Fitting a helical minibinder to a Pseudomonas acyl carrier protein

The site on this Pseudomonas acyl carrier protein mixes greasy and charged chemistry in a small space. One target helix displays Met66, Phe69, Ala70 and Leu73, while Asp64, Asp67, Asp77, Asp85 and several neutral polar groups lie around them. A binder has to cover the nonpolar surface without taking water from polar neighbors that get nothing in return. Every structure and binding outcome described here is a computed prediction, not a measurement.

Target sequence: MSRIAPFNPRSLSPDRDNSKTQHKETPDVPTTRETIIELISNAKVVADASSLRDNMKLIDQGIDSMDIFAIMLAIQDHYQIQIPDNDIEKLQTVNDLVNYIDAKQ

Starting binder, 88 residues: SVAKEIADRLLSLIRAIKRSGLKEEFEEKIMRLFKKYREYRTKLAPAEAAPPAAAEEAEEEAEEIAEELAEEIEEVEEELEREIRRRR

Co-folded model of the target and the binder:
């Protein structure tokens, strides 16, 4: 009398057979870019932060120097980090911000 | 935390200035406040290699900067209120 299938805990891989868990399931965690865009939007410095071009300088997209300082404050507060003045001067685009934050994780 | 409270107060001040149409009048004052806030944050997080005496000194300096910053923010807030009233 063989008790093969029920004892074999192949059913112990309830989510492993679901290699489709990497299938385009809706991500619940925002990416760094999405978080940065939300912070810029919440600072109310631009009408539509999602329309910002990632590799264009913020100053060239209608965001003035006061707005840039406000964005930097929001980022530092959200991530609980200190961005030195020398680094702030180099953070000119959304991509710069995203790469900087990713390096700090 | 004190740092978060100061940052939130600065953000609120910036937003009030922009809504009042006084951005150009207050830009230099805001830039100075932000520079002082960065100085405060630098003193809060001294280098890891710092000796204990240097870390204590930096913490004391950070507390002094935070007090000065709060006073300066209040002065700018009061000036903003006066300018808003003047524009009526």
């Amino acid at each position: 009398m063989s008790r093969i299938a029920p004892f074999n805990p192949r059913s112990l891989s309830p989510d492993r057979d679901n290699s489709k868990t990497q299938h385009k399931e809706t991500p619940d965690v925002p990416t760094t870019r999405e978080t940065i865009i939300e912070l810029i939007s919440n600072a109310k410095v631009v009408a539509d932060a999602s329309s910002l071009r990632d590799n264009m300088k913020l100053i060239d997209q209608g965001i003035d120097s006061m707005d840039i300082f406000a964005i930097m404050l929001a980022i530092q507060d959200h991530y609980q980090i200190q961005i030195p003045d020398n680094d702030i001067e180099k953070l000119q685009t959304v991509n710069d911000l995203v790469n900087y934050i990713d390096a700090k994780q | 935390s004190v740092a978060k409270e100061i940052a939130d107060r600065l953000l609120s001040l910036i937003r009030a200035i922009k809504r009042s149409g006084l951005k150009e009048e207050f830009e230099e004052k805001i830039m100075r406040l932000f520079k002082k806030y960065r100085e405060y944050r630098t003193k809060l997080a001294p280098a890891e290699a710092a000796p204990p005496a240097a870390a204590e000194e930096a913490e004391e300096e950070a507390e002094e900067i935070a007090e000065e910053l709060a006073e300066e923010i209040e002065e700018v807030e009061e000036e903003l209120e006066r300018e808003i009233r003047r524009r009526r």

The binder meets the target with its first two helices. Each variant is built on the current lead, the best design up to that point, and compared with it. Edits always refer to the binder.

The first variant is I14L, in helix 1, where Ile14 rests against target Met66 and Ala70. Here I14L lowers predicted binding. The complex cannot be modelled with confidence, so there are no contacts to explain the loss. Leucine has the same size as isoleucine but branches farther from the backbone, which may fit these surroundings less well. The starting design remains the lead.

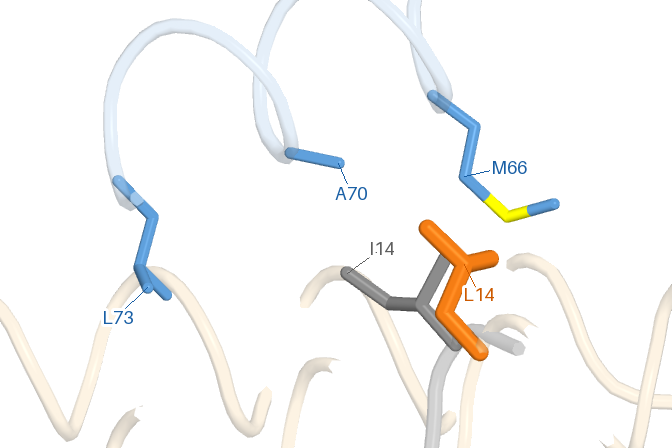
I14L beside target Met66, Ala70 and Leu73, with the old side chain in gray, the new one in orange and target residues in blue. Only one of the repeated predictions is pictured each time, with dashes for its possible hydrogen bonds; the description keeps to bonds found in a majority of the models.

R38N, in helix 2, replaces an arginine that lies against target Ile88 and forms a salt bridge with Asp85. Following R38N, the binder is predicted to bind more strongly. Asn38 hydrogen bonds to target Gln76 and the backbone of Ile83. Elsewhere, binder Arg15, Ile17 and Ile30 reach target Lys44, Met66 and Phe69, respectively. A short amide may satisfy this polar edge better than a long, flexible cation, and let the helices settle closer. This variant becomes the current lead.

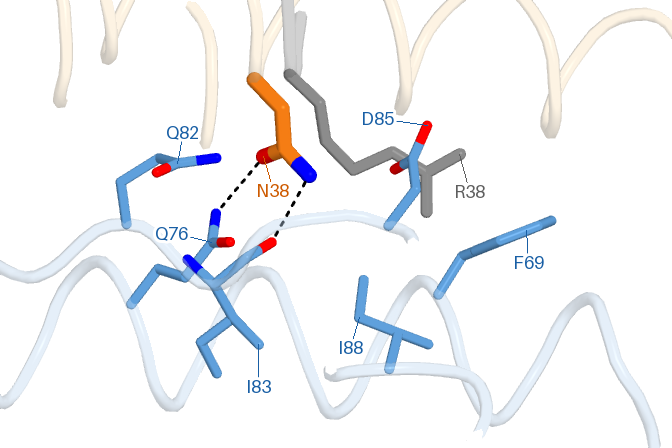
R38N with target Phe69, Gln76, Gln82, Ile83, Asp85 and Ile88.

I14W/I17V/K35R/Y37F alters both contacting helices. In the lead, Ile14 touches target Met66, Phe69 and Ala70, Ile17 touches Met66, Lys35 meets Asp85, and Tyr37 meets Leu73. The combination is predicted to make the binder bind far worse. The pose shifts: Trp14 keeps only Met66, Val17 has no lasting contact, and Arg35 grazes Asp85. Phe37 stays on Leu73, but binder Leu10 leaves it. The bulky indole may pry the surfaces apart, though no single edit can be blamed. None is kept.

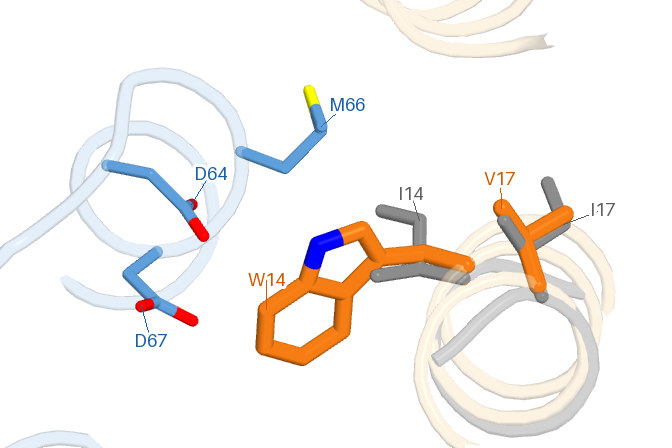
I14W and I17V near target Asp64, Met66 and Asp67, with the old binder laid onto the new pose.

K4M/K18L removes positive charge from helix 1, where Lys4 only brushes target Asp77 and Lys18 forms a salt bridge with Asp67. With K4M/K18L, predicted binding comes out far weaker than for the current lead. Met4 is just as marginal, Leu18 touches Met66 instead of Asp67, and binder Ile30 loses Phe69. The missing salt bridge is the likeliest cause, since leucine offers a carboxylate nothing, but neither edit is tested alone. Both lysines stay.

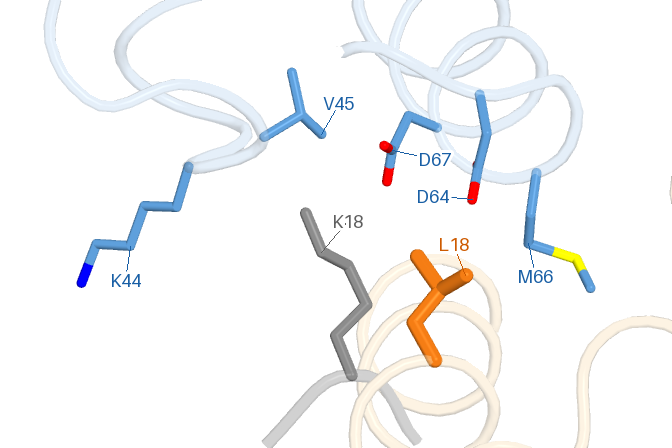
K18L with target Lys44, Val45, Asp64, Met66 and Asp67.

M31S shortens a helix 2 residue that leans on target Phe69. In silico, M31S should leave affinity about the same. Ser31 still reaches the ring, although binder Ile17 slips off Met66. The methionine's extra length seems to add little, and the lead is unchanged.

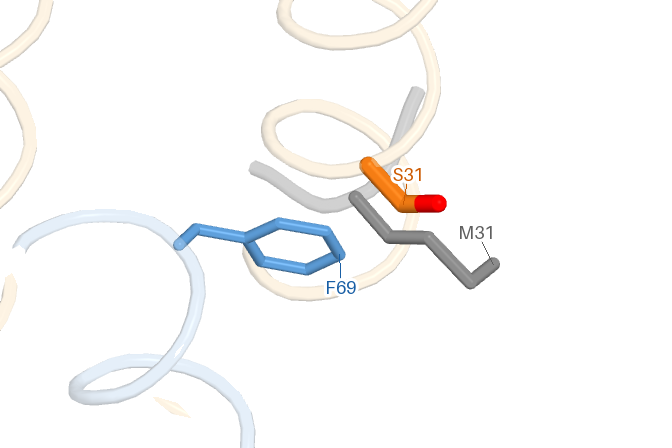
M31S beside target Phe69.

I14L is now tried on the Asn38 lead, in which Ile14 spans target Met66, Phe69 and Ala70. The I14L variant is predicted to bind worse. Leu14 holds only Met66. Binder Met31 gains that residue too, but Ile17 loses it, Ile30 loses Phe69, and Glu27 loses its hydrogen bond to Ser65. In this setting the altered branching appears to unsettle the neighboring packing, and Ile14 stays.

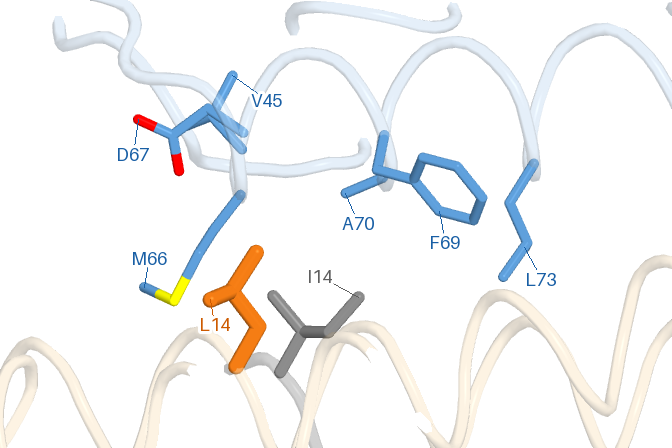
I14L with target Val45, Met66, Asp67, Phe69, Ala70 and Leu73.

I17Q puts a polar amide in helix 1 where Ile17 touches target Met66. Here I17Q lowers predicted binding. Gln17 hardly reaches Met66, binder Lys23 loses its packing against Asp64 and Met66, and Ile30 comes off Phe69. Glutamine probably makes a poorer wall around the methionine than a compact hydrocarbon does. The edit is dropped.

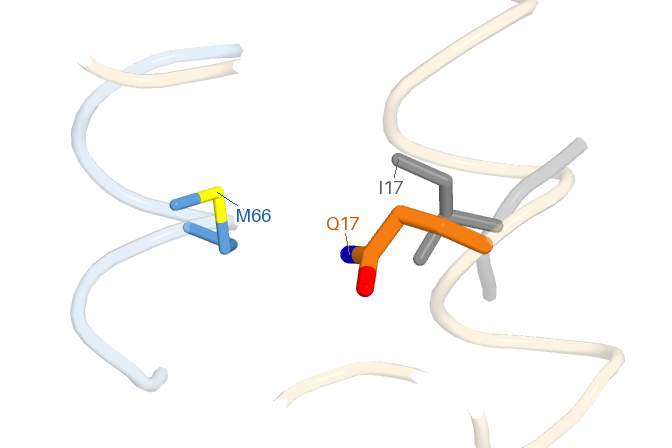
I17Q beside target Met66.

R41I replaces the helix 2 arginine that lies along target Gln82. Following R41I, the binder is expected to bind about as strongly as before. Ile41 touches both Gln82 and Gln76, so a positive charge seems dispensable here in this design, while the added contact brings no clear benefit. The lead keeps Arg41.

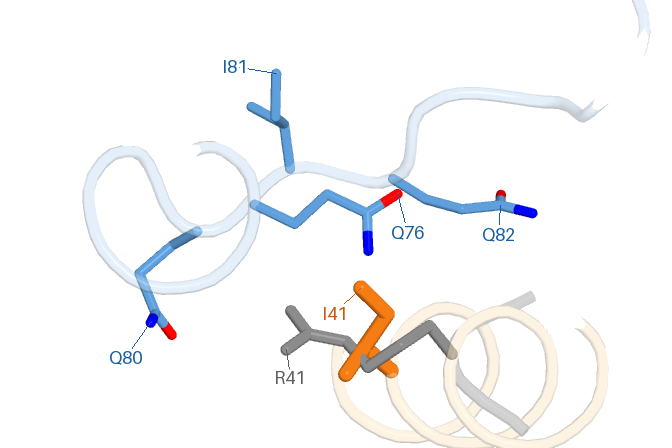
R41I with target Gln76, Gln80, Ile81 and Gln82.

I17L changes the shape of the binder's Ile17, which meets target Met66, while keeping it nonpolar. The prediction is that I17L makes the binder bind worse. Leu17 has no persistent target contact. The salt bridge to Asp67 passes from binder Lys18 to Lys23, and Asn38 gains a hydrogen bond to Asp85, but Ile30 loses Phe69. Greasiness alone is evidently insufficient: leucine and glutamine both lack isoleucine's branch next to the backbone, which may help it fit. Ile17 stays.

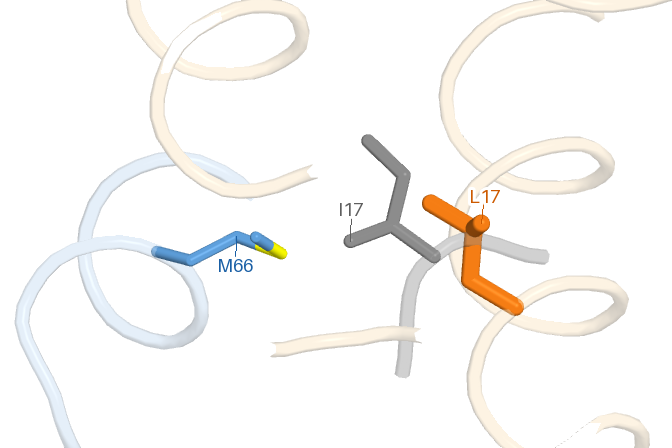
I17L beside target Met66.

E27D trims a helix 2 glutamate that hydrogen bonds to target Ser65 and touches Met66. With E27D, computed binding comes out about equal to the current lead. Asp27 preserves the hydrogen bond but no longer reaches Met66, suggesting that this bit of packing matters little. The edit is not carried forward.

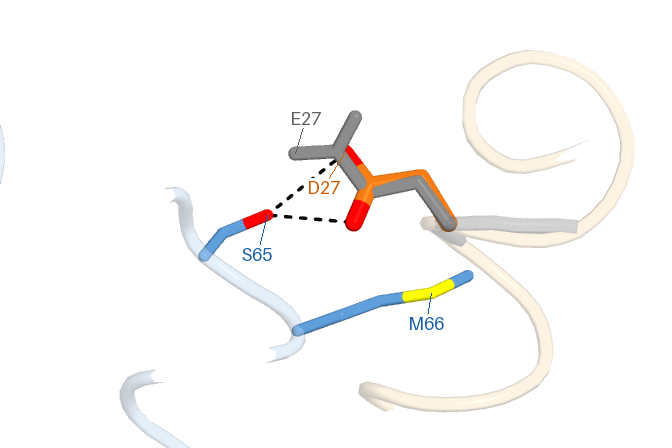
E27D with target Ser65 and Met66, the old binder laid onto the new pose.

Next comes K4E/L11W/K18S/I30W. Lys4 skims target Asp77, Leu11 sits against Ala70, Lys18 pairs with Asp67, and Ile30 covers Met66 and Phe69. In silico, these edits should lower affinity sharply. Trp11 trades Ala70 for Ala43, Leu73 and Ala74, while Trp30 keeps its predecessor's partners. Ser18 makes no regular contact, binder Lys23 takes over Asp67, and Glu4 puts a like charge near Asp77. Crowding and unfavorable charge changes could both contribute. This variant shares the loss of Lys18 with K4M/K18L, but both also change Lys4, so the cause stays open. The lead stands.

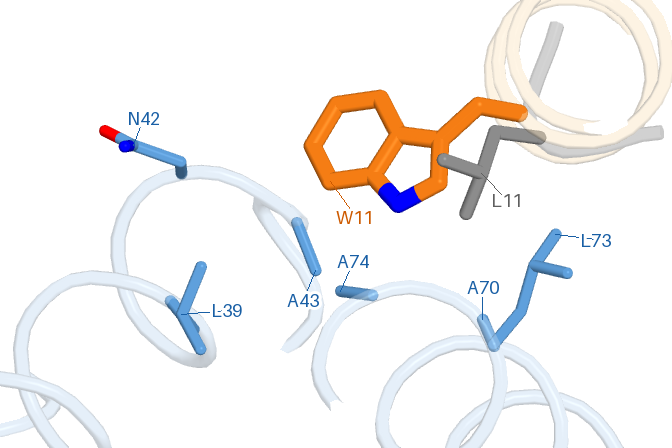
L11W with target Leu39, Asn42, Ala43, Ala70, Leu73 and Ala74.

E71K reverses a charge in helix 3, where Glu71 has no sustained contact with the target. The E71K variant is predicted to bind about as well. Lys71 is equally uninvolved, presumably too distant to pair with the site's aspartates. Glu71 is retained.

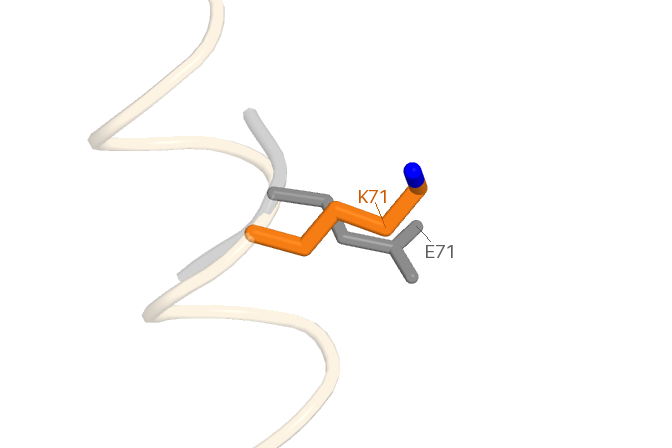
E71K, with no target residue close enough to be drawn.

A7R/F34Y changes a residue in each contacting helix. Ala7 does not engage the target, whereas Phe34 nestles among target Phe69, Met72, Leu73 and Ile88. Here A7R/F34Y raises predicted binding. Arg7 lies across Leu73 and forms a salt bridge with Asp77. Tyr34 keeps the ring's nonpolar partners and adds hydrogen bonds to Gln76 and the backbone of Ile83, so its hydroxyl appears well placed at the pocket's polar rim. Binder Lys23 loses its packing against Asp64. Either edit could account for the gain, and both enter the new lead.

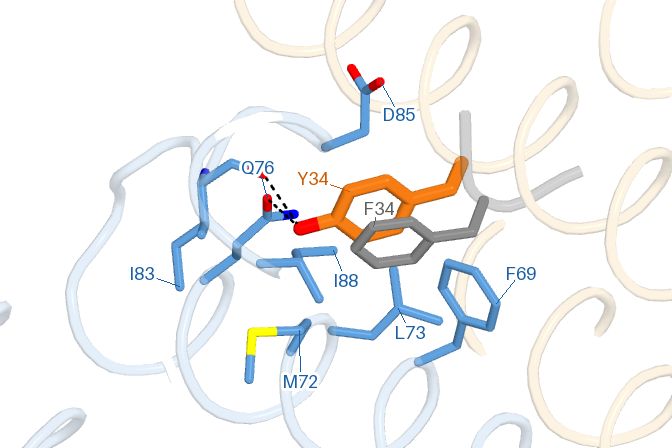
F34Y with target Phe69, Met72, Leu73, Gln76, Ile83, Asp85 and Ile88.

In R15K/Y37T, the outgoing Arg15 only grazes target Asn42 and Ala43, while Tyr37 rests on Leu73. Following R15K/Y37T, the binder is predicted to bind more weakly. Lys15 remains peripheral, near Ala43 and Lys44, and Thr37 scarcely reaches Leu73. Binder Arg41 picks up Gln76. Uncovering Leu73 is a plausible cost, although the effects of the edits cannot be separated. Neither is kept.

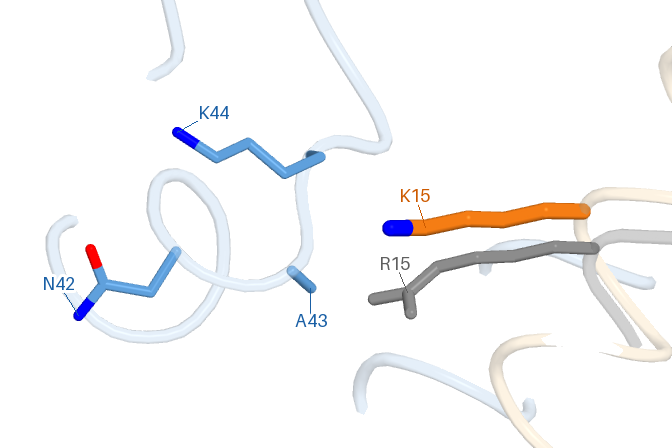
R15K with target Asn42, Ala43 and Lys44.

I14L returns, on a lead that now carries Arg7 and Tyr34 and in which Ile14 touches only target Met66. This time I14L is predicted to make the binder bind better. Leu14 reaches Phe69 and Ala70. Binder Lys18 gains Met66 and Lys23 regains Asp64, although Arg7 and Leu10 lose Leu73. Earlier, leucine displaced an isoleucine with broader contacts, whereas now it recovers surface that isoleucine has left. The preferred shape thus seems to depend on how the rest of the interface seats the helix. This variant becomes the current lead.

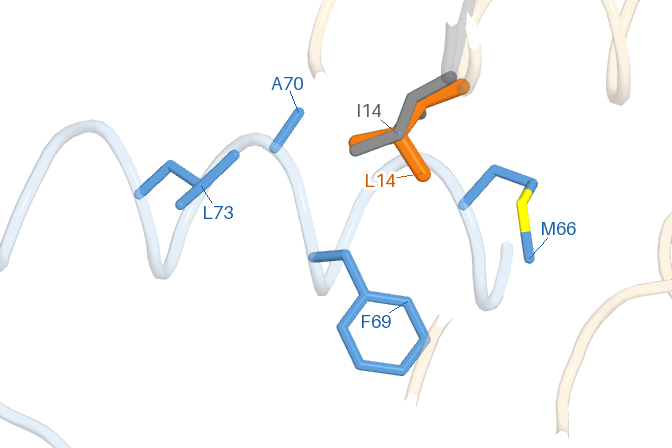
I14L with target Met66, Phe69, Ala70 and Leu73.

K35S shortens the helix 2 lysine that lies against target Asp85. With K35S, predicted binding comes out about equal to the current lead. Ser35 makes only glancing contact with the aspartate. The lysine forms no salt bridge in the lead, which may explain why its charge is not missed. The lead is unchanged.

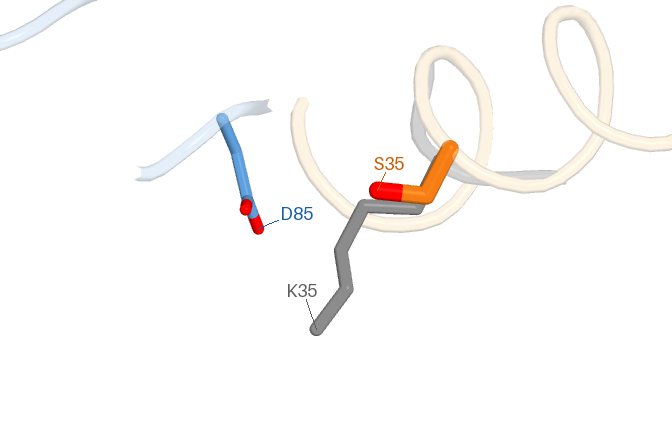
K35S beside target Asp85.

K23S/E27K/K35S/E63A combines that edit with others. Lys23 lies against target Asp64 and Met66, Glu27 now only brushes Ser65 and Met66, Lys35 meets Asp85, and Glu63 in helix 3 is outside the interface. In silico, this set should raise affinity. Ser23 hydrogen bonds to Asp64 while keeping Met66, Lys27 rests against Ser65, and Ser35 hydrogen bonds to Asp85, which binder Tyr34 now touches too. Ala63 stays out of contact. Short hydroxyl donors may suit these aspartates, and removing glutamates may ease repulsion from the acidic site. Since K35S alone makes no clear difference, the gain probably needs one or more of its companions. All pass into the new lead.

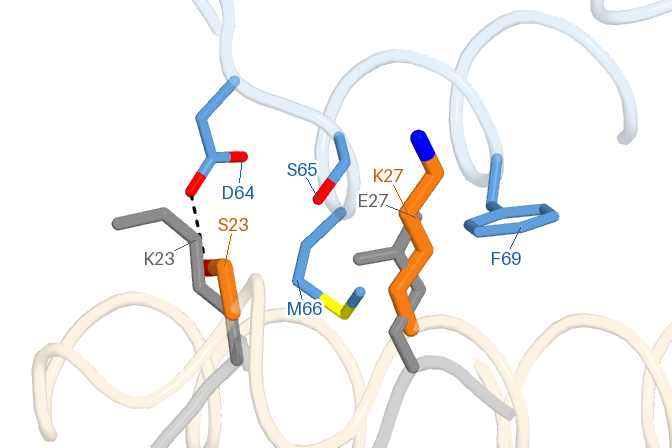
K23S and E27K with target Asp64, Ser65, Met66 and Phe69.

M31S is tried again, with Met31 now touching target Phe69 and Asp85. The M31S variant is expected to bind about as well. Ser31 gives up Phe69 and hydrogen bonds to Asp85, while binder Ser35 loses its own bond to that residue. One serine appears simply to replace the other as donor, and Met31 stays.

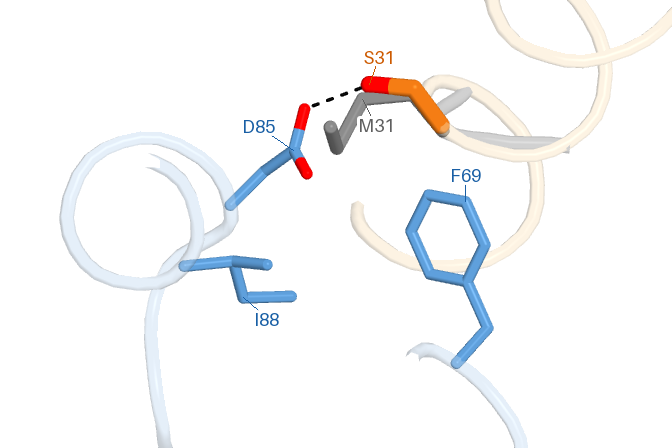
M31S with target Phe69, Asp85 and Ile88.

I17V/E72M shortens Ile17, which touches target Met66, and replaces Glu72, a helix 3 residue away from the interface. Here I17V/E72M keeps predicted binding steady. Val17 holds on to Met66, and the binder's new Met72 makes no lasting contact. Binder Arg41 gains hydrogen bonds to the target backbone at Gln76 and Ile81, without a clear benefit. Valine shares isoleucine's branch next to the backbone, which may explain its tolerance here, though it lost Met66 in the shifted Trp14 variant. Neither edit is adopted.

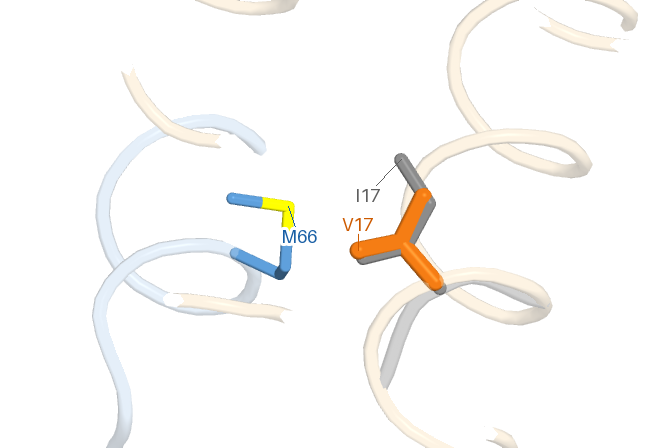
I17V beside target Met66.

The best design overall is therefore the lead that carries A7R/I14L/K23S/E27K/F34Y/K35S/R38N/E63A. It is predicted to bind far better than the starting design, and its interface is modelled with confidence.

Final binder: SVAKEIRDRLLSLLRAIKRSGLSEEFKEKIMRLYSKYNEYRTKLAPAEAAPPAAAEEAEEEAAEIAEELAEEIEEVEEELEREIRRRR

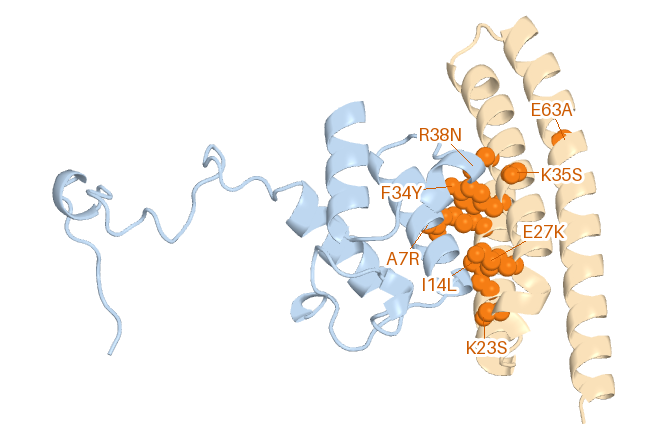
The whole final complex, with the target in pale blue, the binder in pale orange and side chains that differ from the start as orange spheres.

For this target, the predictions favor closely fitted nonpolar cover over Met66, Phe69, Ala70 and Leu73, supplied by binder Leu10, Leu11, Leu14, Ile17, Ile30 and Tyr37. Position 17 does best with isoleucine, or possibly valine. Position 14 suits isoleucine or leucine depending on the surrounding design, so a rejected edit there is worth retesting after other changes. Tyr34 joins the nonpolar patch to its polar edge, where it and Asn38 hydrogen bond to target Gln76 and the Ile83 backbone. Asn38 and, in the later setting, Leu14 are the gains isolated by single edits.

Around the acidic rim, the predictions favor binder Lys18 paired with target Asp67, arginine near Asp77, and serines at 23 and 35 donating to Asp64 and Asp85. In the final model Arg7 touches Asp77 and Arg41 supplies the salt bridge. Positions 31 and 41 tolerate the substitutions tried, as do the remote positions 71 and 72. The models argue against glutamine or leucine at 17. On the less certain evidence of combined edits, they also discourage tryptophan at 11, 14 or 30, removing the lysines at 4 and 18, and shrinking the ring at 37 to threonine.